Reading a nanobody's interface with a DUF507 protein, one substitution at a time

The surface to cover is a greasy patch on helices, rimmed with positive charge and bordered by a short loop. It belongs to the target, a DUF507 domain-containing protein from Nitrospirota, and the binder laid over it is a nanobody. Everything below, structure and outcome alike, is a prediction model's view of the interface, not a laboratory result.

Target sequence: MRLAKERVHHMAESVIARLHELGYLEVTGDRKALRDSLEQTMTEELAVEDRLNAEVRRMMQPYERQIEQGQVDYQKMFTMIKQKLVRERGIIL
Starting nanobody sequence: QVQLQESGGGLVQAGGSLRLSCAVSGISLEKIIMYWYRQAPGKQRELVAIILDEEDTVYADSAKGRFTISRDNTKNTVYLQMDNLKPEDTAVYYCNAFDRGEPYWGQGTQVTVSS

Backbone model:
Amino acid sequence: MRLAKERVHHMAESVIARLHELGYLEVTGDRKALRDSLEQTMTEELAVEDRLNAEVRRMMQPYERQIEQGQVDYQKMFTMIKQKLVRERGIIL
Amino acid sequence: QVQLQESGGGLVQAGGSLRLSCAVSGISLEKIIMYWYRQAPGKQRELVAIILDEEDTVYADSAKGRFTISRDNTKNTVYLQMDNLKPEDTAVYYCNAFDRGEPYWGQGTQVTVSS
Repeated sequence: MRLAKERVHHMAESVIARLHELGYLEVTGDRKALRDSLEQTMTEELAVEDRLNAEVRRMMQPYERQIEQGQVDYQKMFTMIKQKLVRERGIIL
Repeated sequence: QVQLQESGGGLVQAGGSLRLSCAVSGISLEKIIMYWYRQAPGKQRELVAIILDEEDTVYADSAKGRFTISRDNTKNTVYLQMDNLKPEDTAVYYCNAFDRGEPYWGQGTQVTVSS
């Protein structure tokens, strides 16, 4: 599920504020530019996982009716497939 | 080009056993996820088992305790051991693979279980 841009913007702002509050971050330049850069990075990383999840769902689609009827454990199947793809491709989530 | 070839089907008495093979060419088993599914005339496709590696398998409820999926990476072949077969197991059995989201389908092998 892809997060809306407004939510990613809020998350980036919150992360910067919290790091600053905890003393881990000193902002000596344009705070808006830092926030915008973090937001862009977060958006790109979240898109990787969204694409991966969509791929896993496509691999399950031919068997979807049986899964919906509870004859196959959906969560186990989804999780195991996703974990294998993460390992084989070196994806960092 | 990825190709899947099933074999090992046949006619067997209820309570008997069969071992199906799916020979894979064009890609290493280590890079793909392999499925067995079956389909009887007039019925929907039914997933039987999935193998991701030797320790990571998923079985449909209808197969648990009776069927075992396995693979041999040196022969690039996936197996389905079917024990205690019942007439309701009668179907064409297919292997299916996915590579980077793209499906590949075998041609099927007939399993007939007589009472």

Residues are counted sequentially along each chain. On the target, M59, P62 and Y63 form one greasy stretch, M77, M80 and I81 another, with K76, K84 and R87 supplying positive charge and Q71 and V72 lying in the loop. On the starting binder, I33 and Y35 of CDR1, L52 and V58 of CDR2 and F98 of CDR3 pack against this patch, while D53 and D56 of CDR2 form salt bridges with the target's R87. Each step changes the incumbent, the best design so far, and a changed design replaces it only if it is predicted to be better.

1. Is predicted binding impaired by V58L in CDR2 together with P103V in CDR3? Yes, impaired, so the incumbent stays. The binder's V58 packs on the target's K76 and M80, while P103 has no steady contact. The model settles on no reliable arrangement for the new side chains, so nothing in the contacts explains why two such mild, greasy exchanges should fare worse.

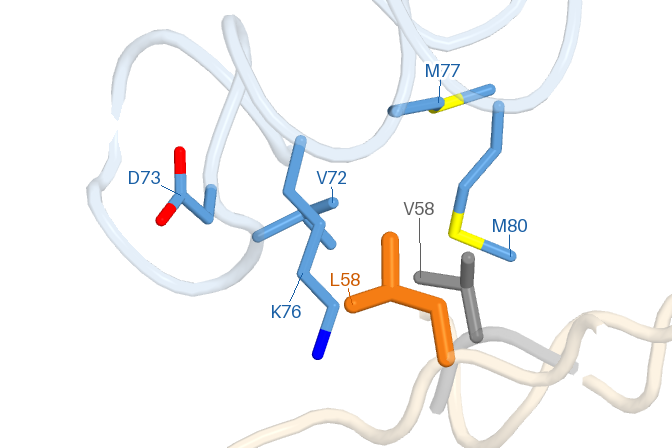
Close-up of V58L, old side chain gray and new one orange, with the target's V72, D73, K76, M77 and M80 in blue. Only one of the repeated predictions is pictured each time, with dashes for its possible hydrogen bonds; the text counts only contacts that most of the models share.

2. Would the incumbent be expected to hold the target more tightly or more loosely with E30G in CDR1 and V58Y in CDR2? More loosely, unfortunately, and neither substitution is kept. Position 30 still bonds to the target's K84, since the binder's backbone makes that hydrogen bond. Y58 gains V72, M77 and a hydrogen bond to the backbone of D73, but gives up M80. Meanwhile I33 leaves M59, and Y35 loses M77 and its bond to M59's backbone. Perhaps the bulky tyrosine gains locally at CDR1's expense.

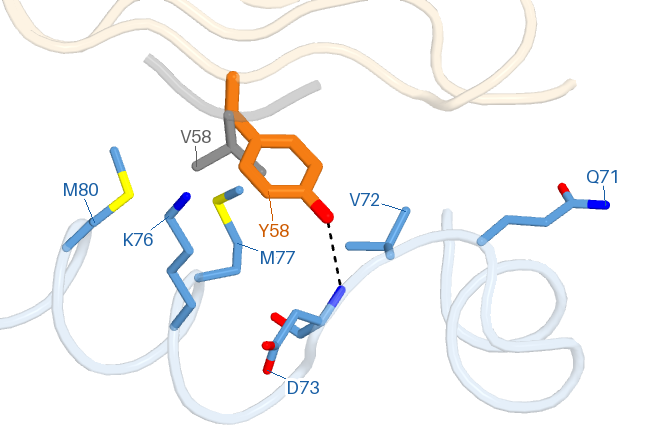
Close-up of V58Y, with the target's Q71, V72, D73, K76, M77 and M80.

3. What is the predicted outcome of E30Y with I33V, both in CDR1? No meaningful shift, so the incumbent remains as it was. Y30 keeps the backbone hydrogen bond to the target's K84. V33 still packs on M59 and K84 but no longer reaches I81. Valine is only slightly smaller than isoleucine and just as greasy, which may be why so little changes.

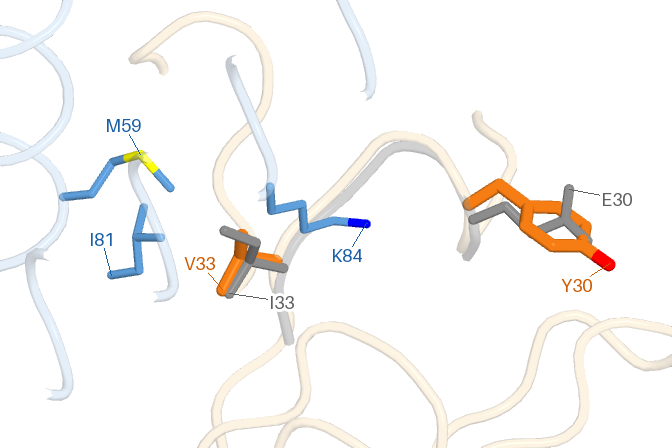
Close-up of I33V and E30Y, with the target's M59, I81 and K84.

4. Would I50P in CDR2, with F98L and G101D in CDR3, disrupt predicted binding to the target? Yes, severely, and the incumbent stays. Before the change, I50 packs on the target's M77, F98 packs on M59 and P62, and the backbone of G101 hydrogen-bonds to E55. Afterwards the model offers no placement it trusts. One possible contributor is D101, a negative charge brought close to the target's negative E55, but three substitutions arrive together and none can be singled out.

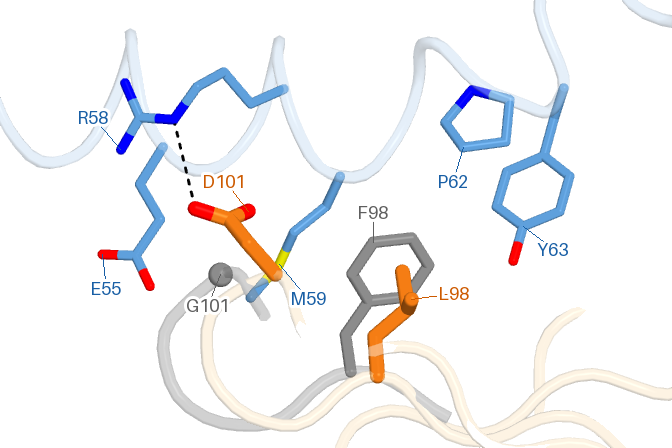
Close-up of F98L and G101D, with the target's E55, R58, M59, P62 and Y63.

5. How does the binder with I33L and Y35L in CDR1 and F98Y in CDR3 compare with the incumbent? It probably underperforms it, so all three are dropped. The incumbent's I33 packs on the target's M59, I81 and K84; its Y35 packs on Y63 and M77 and bonds to M59's backbone; its F98 covers M59 and P62. Leucine at 35 cannot make a side-chain hydrogen bond, but with no dependable pose for the variant, how much that matters is unclear.

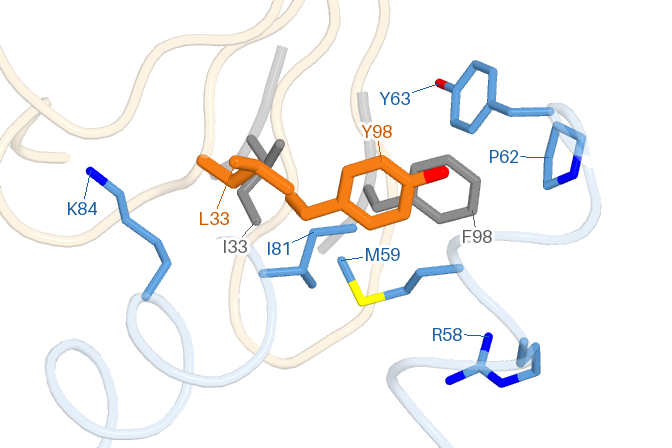
Close-up of F98Y and I33L, with the target's R58, M59, P62, Y63, I81 and K84.

6. Do L52I in CDR2 and F98P and G101D in CDR3 reduce how well the binder is expected to hold the target? Yes, the hold is reduced, and the incumbent goes on unchanged. L52 had packed on the target's M80, I81 and K84, F98 on M59 and P62, and G101 had its backbone bond to E55. The new interface is too uncertain to read, so the contacts cannot say which of the three does the harm.

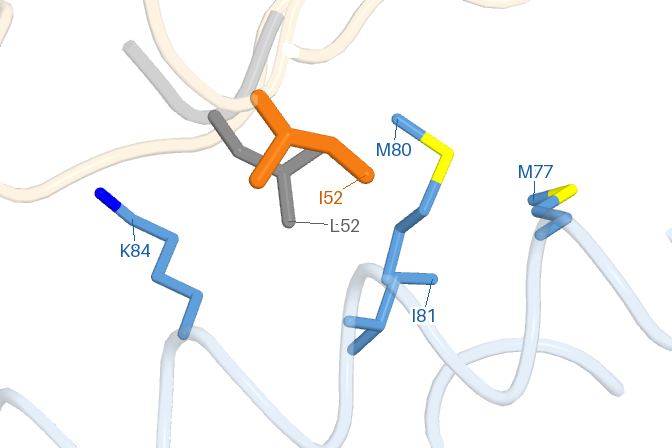
Close-up of L52I, with the target's M77, M80, I81 and K84.

7. Is predicted binding impaired by I32V and Y35V in CDR1, V58L in CDR2 and F98D in CDR3? Not at all; it is enhanced, and all four substitutions go into a new incumbent. The binder shifts on the target. V35 keeps Y63 but gives up M77 and the bond to M59's backbone, while D98 exchanges packing on M59 and P62 for a hydrogen bond to Y63. V32 loses only a faint touch on K84. L58 holds K76 and M80 and adds M77, and that extra greasy reach may help, though the four changes cannot be separated.

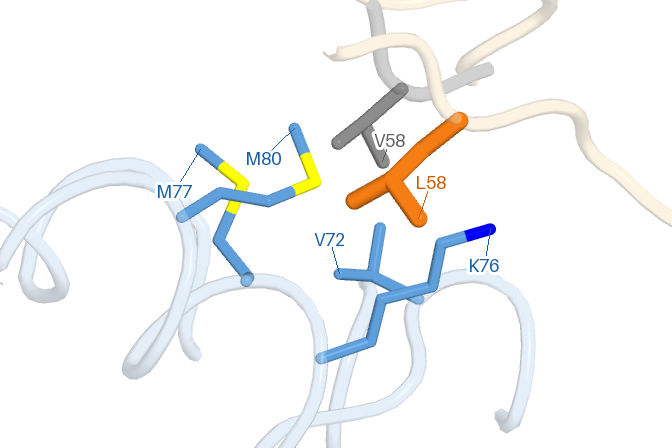
Close-up of V58L, with the target's V72, K76, M77 and M80.

8. Would the incumbent be expected to bind more tightly or more loosely with V35Y in CDR1 and D98F and P103V in CDR3? More loosely, so V35, D98 and P103 remain. The pose moves again. Y35 packs on the target's M77 but not on Y63; F98 covers M59 and Y63 in place of D98's hydrogen bond to Y63; V103 gains Y63. Elsewhere I33 loses M77 and D56 loses M80, and these losses may offset the added aromatic packing.

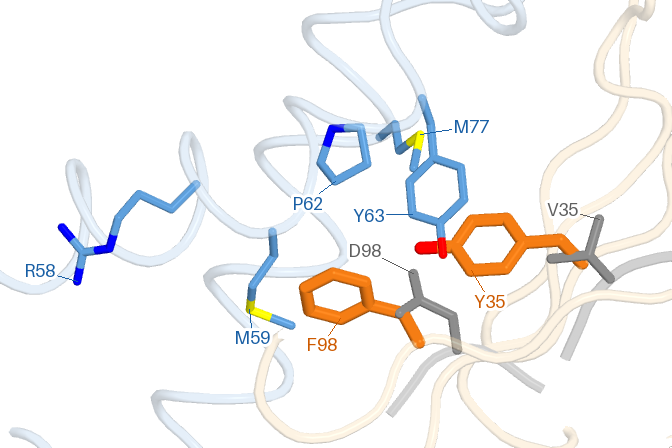
Close-up of D98F and V35Y, with the target's R58, M59, P62, Y63 and M77.

9. What is the predicted outcome of L58F in CDR2 with R100N in CDR3? A reduction, and the incumbent stays. F58 keeps the target's K76, M77 and M80 and even adds V72. N100 removes a positive charge that had sat near the target's R89. Both changes look harmless or helpful on paper, and the visible cost, I33 losing M77, is small. The contacts do not really explain this result.

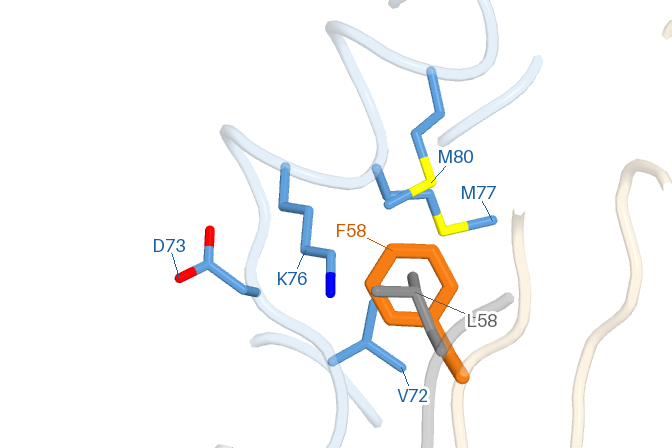
Close-up of L58F, with the target's V72, D73, K76, M77 and M80.

10. Would D98F and P103V, both in CDR3, disrupt predicted binding? Yes, badly, and neither is carried forward. D98 had a hydrogen bond to the target's Y63, and P103 touched nothing steadily; the replacements get no reliable placement. The same pair did less damage in step 8, where V35Y came with it. One inference is that F98 needs the larger, aromatic Y35 beside it in CDR1 rather than V35.

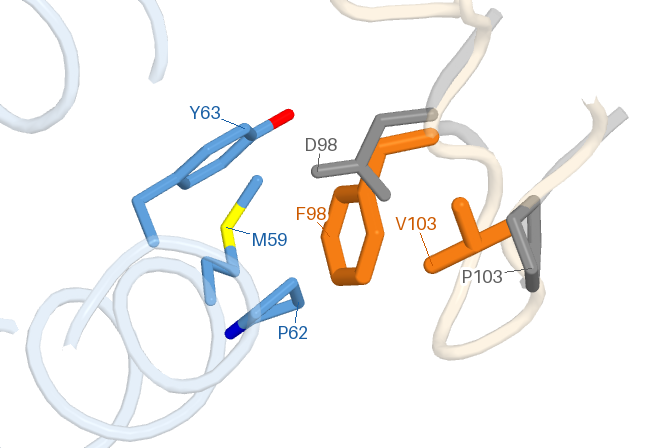
Close-up of D98F and P103V, with the target's M59, P62 and Y63.

11. How does the binder with I33A and V35P in CDR1, L58Y in CDR2 and G101N in CDR3 compare with the incumbent? It probably underperforms it by a wide margin, so the incumbent holds. I33 had packed on the target's Y63, M77 and I81, V35 on Y63, and L58 on K76, M77 and M80, while G101 only grazed P62. No trustworthy pose replaces them. Alanine is much smaller than isoleucine and probably fills less of the greasy patch, but its share of the loss is unknown.

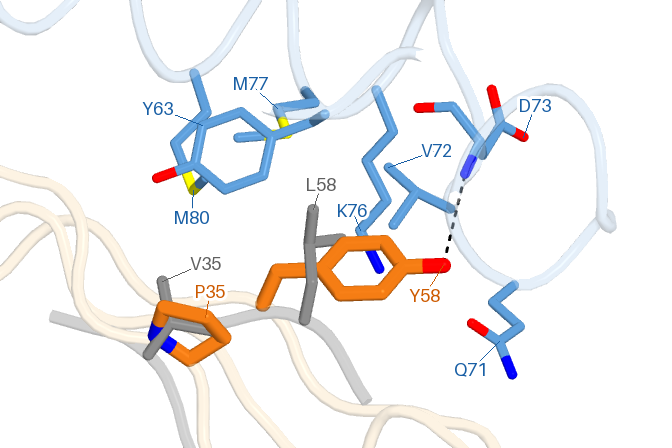
Close-up of L58Y and V35P, with the target's Y63, Q71, V72, D73, K76, M77 and M80.

12. Do L58F in CDR2 and G101D in CDR3 reduce how firmly the binder is expected to hold the target? Yes, the hold is reduced, and both are set aside. F58 again keeps K76, M77 and M80 and gains V72, and R100 now packs on M59. Against that, I33 loses M77, L47 loses V72 and L52 loses K84, while D101 has no steady contact. Phenylalanine's bulk may cost its neighbors some of their contacts, though D101 could equally be at fault.

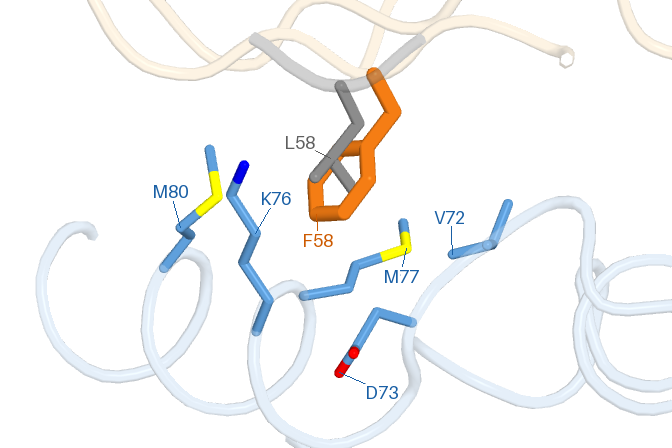
Close-up of L58F, with the target's V72, D73, K76, M77 and M80.

13. Is predicted binding impaired by V35I in CDR1, D53Y and D56Y in CDR2, and D98K in CDR3? Yes, heavily, and the incumbent is untouched. D53 and D56 had both formed salt bridges with the target's R87, and D98 a hydrogen bond to Y63. Tyrosine carries no negative charge to pair with R87, so the loss of those bridges is a likely contributor, although no clear pose emerges to confirm it.

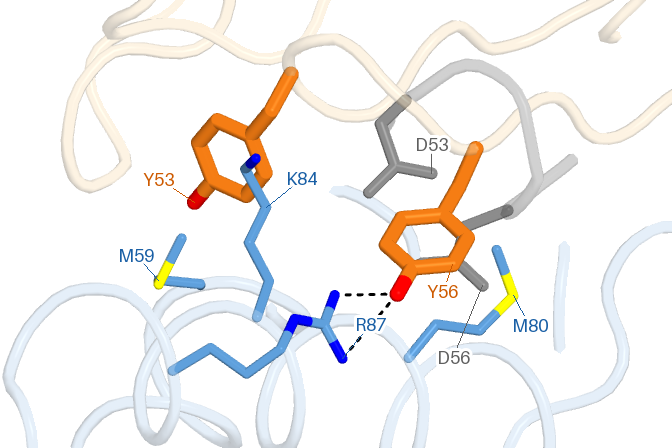
Close-up of D56Y and D53Y, with the target's M59, M80, K84 and R87.

14. Would the incumbent be expected to bind more tightly or more loosely with V32A in CDR1 and D98F in CDR3? Far more loosely, so V32 and D98 stay. V32 has no steady contact to lose, whereas D98 gives up its hydrogen bond to the target's Y63. The variant's pose is unresolved. As in step 10, F98 arrives while position 35 is still valine, which fits the idea that the two positions depend on each other without proving it.

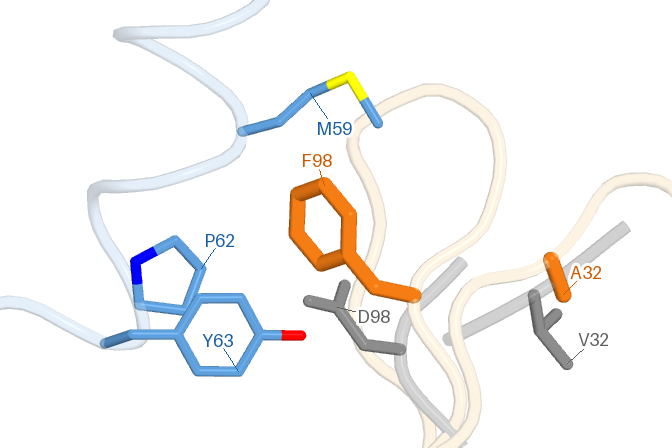
Close-up of D98F and V32A, with the target's M59, P62 and Y63.

15. What is the predicted outcome of L52I in CDR2 with E102R in CDR3? An improvement, and both substitutions enter the new incumbent. I52 keeps the target's M80, I81 and K84 and adds M77, while I33 lets go of M77. Position 102 has no steady contact before or after. The fuller greasy packing of I52 is the likelier reason, but R102 came with it and its contribution is not isolated.

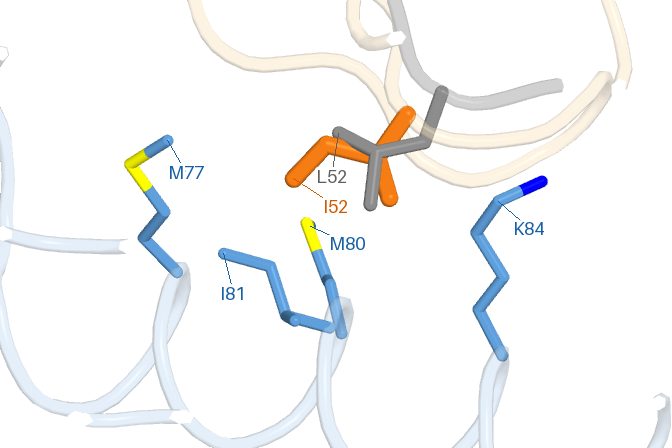
Close-up of L52I, with the target's M77, M80, I81 and K84.

16. Would D53E, L58E and Y59T in CDR2, with G101D in CDR3, disrupt predicted binding? Yes, binding is disrupted, and the incumbent stays. E53 bridges to both K84 and R87, and E58 gains a salt bridge with K76 and a hydrogen bond to D73's backbone. Yet E58 gives up the packing on M77 and M80, and I52 also loses M77. T59 and D101 touch nothing steadily. A charged side chain is probably a poor substitute for a greasy one facing two methionines.

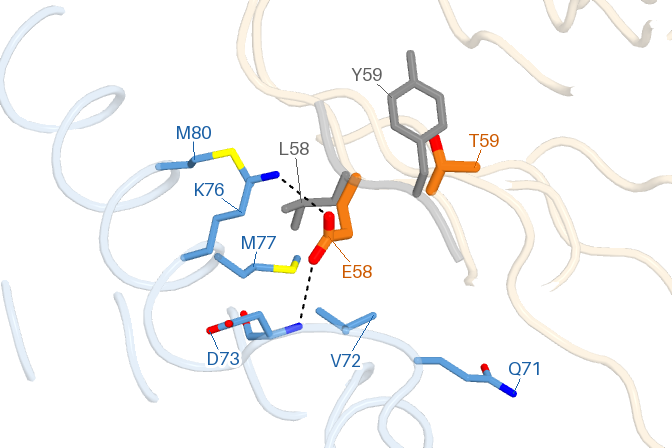
Close-up of L58E and Y59T, with the target's Q71, V72, D73, K76, M77 and M80.

17. How does the binder with E30Y in CDR1, I52V and L58K in CDR2 and G101N in CDR3 compare with the incumbent? It probably falls far short of it, so none of the four is kept. I52 had covered the target's M77, M80, I81 and K84, and L58 had covered K76, M77 and M80. The model finds no convincing pose for the variant. K58 would bring a positive charge toward the target's own K76, a plausible source of repulsion.

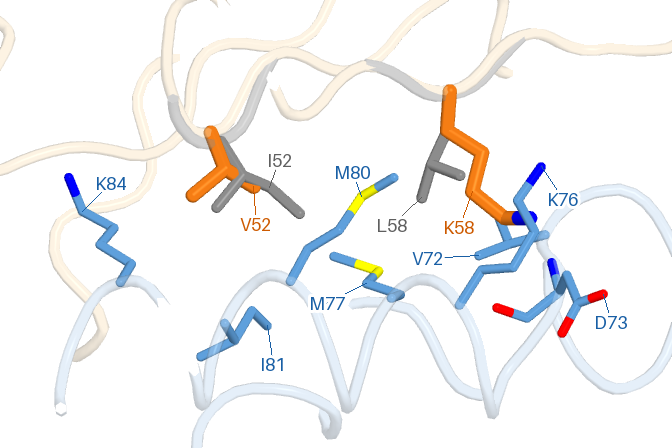
Close-up of I52V and L58K, laid onto the earlier design's pose, with the target's V72, D73, K76, M77, M80, I81 and K84.

18. Do V35Y in CDR1 and D98F and P103V in CDR3, the trio from step 8, reduce the expected hold on the target now that I52 and R102 are in place? No, the hold becomes firmer, and all three join the incumbent. Y35 packs on both Y63 and M77, F98 covers M59, P62 and Y63, and V103 reaches P62. Y37 gains Y63 and Q66, and Q44 hydrogen-bonds to R65. In step 8, Y35 missed Y63 and F98 missed P62, so the fuller aromatic packing may account for the difference.

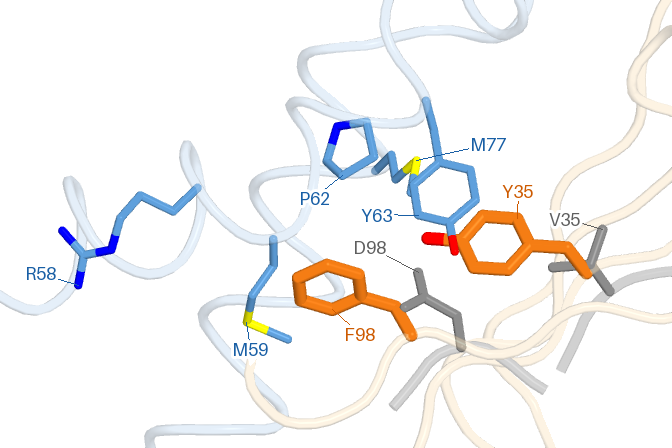
Close-up of D98F and V35Y, with the target's R58, M59, P62, Y63 and M77.

19. Is predicted binding impaired by I52L, D53K and Y59K in CDR2 with F98Y in CDR3? Yes, severely, and the incumbent stands. I52 had packed on the target's M77, M80, I81 and K84, F98 on M59, P62 and Y63, and D53 had bridged to R87. No dependable pose survives. K53 puts a positive charge where a negative one had met R87, so repulsion is a reasonable partial explanation.

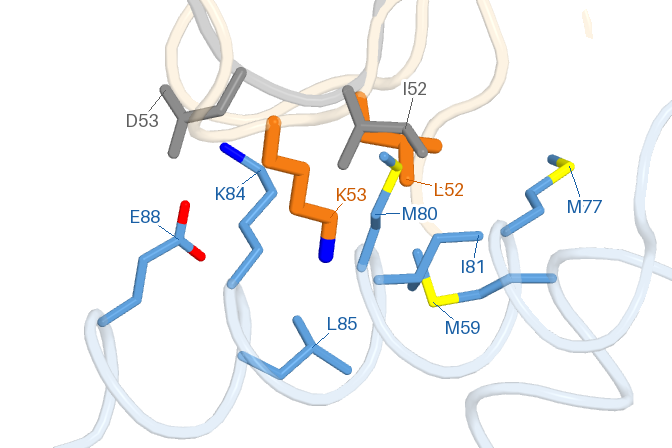
Close-up of I52L and D53K, laid onto the earlier design's pose, with the target's M59, M77, M80, I81, K84, L85 and E88.

The incumbent after step 18 is therefore the best design overall. It differs from the start by I32V, L52I, V58L, E102R and P103V, and is predicted to be far better, with moderate confidence in its interface.

Final nanobody sequence: QVQLQESGGGLVQAGGSLRLSCAVSGISLEKVIMYWYRQAPGKQRELVAIIIDEEDTLYADSAKGRFTISRDNTKNTVYLQMDNLKPEDTAVYYCNAFDRGRVYWGQGTQVTVSS

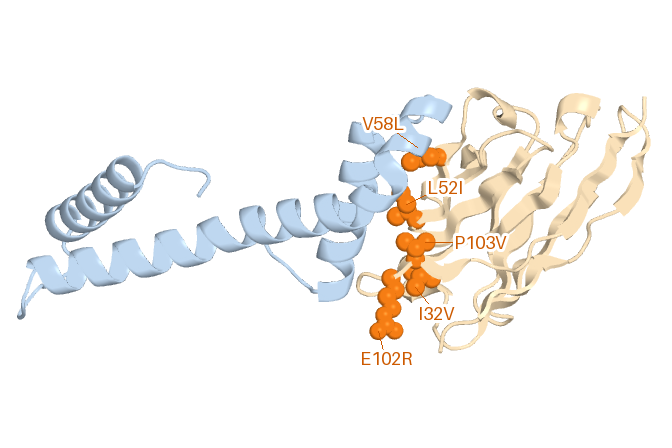
The whole final complex, target pale blue and binder pale orange, with the side chains that differ from the start as orange spheres.

What does this target want from a binder? The predictions favor greasy side chains over its methionines. At 52, isoleucine spans M77, M80, I81 and K84; sets that changed it to valine or leucine did worse. At 58, leucine suits K76, M77 and M80, whereas sets bringing phenylalanine, tyrosine, glutamate or lysine all lost ground. Even V58L failed in one pairing, so its benefit depends on company. At 33, valine is tolerated, while sets with alanine or leucine fell behind.

Over M59, P62 and Y63, the predictions favor F98 together with Y35. F98 beside V35 did very badly twice, and the full trio with V103 succeeded only once I52 and R102 were present. Aspartate at 98 also served for a while, so this corner has more than one workable answer.

Facing R87, keep the acids D53 and D56. Every set that replaced D53 did worse, even with glutamate, and lysine there invites repulsion. Leave G101 alone too: aspartate and asparagine appeared only in losing sets, though never by themselves. L47, N96 and Q44 also touch the target but were never varied, so their value rests on modelled contacts alone.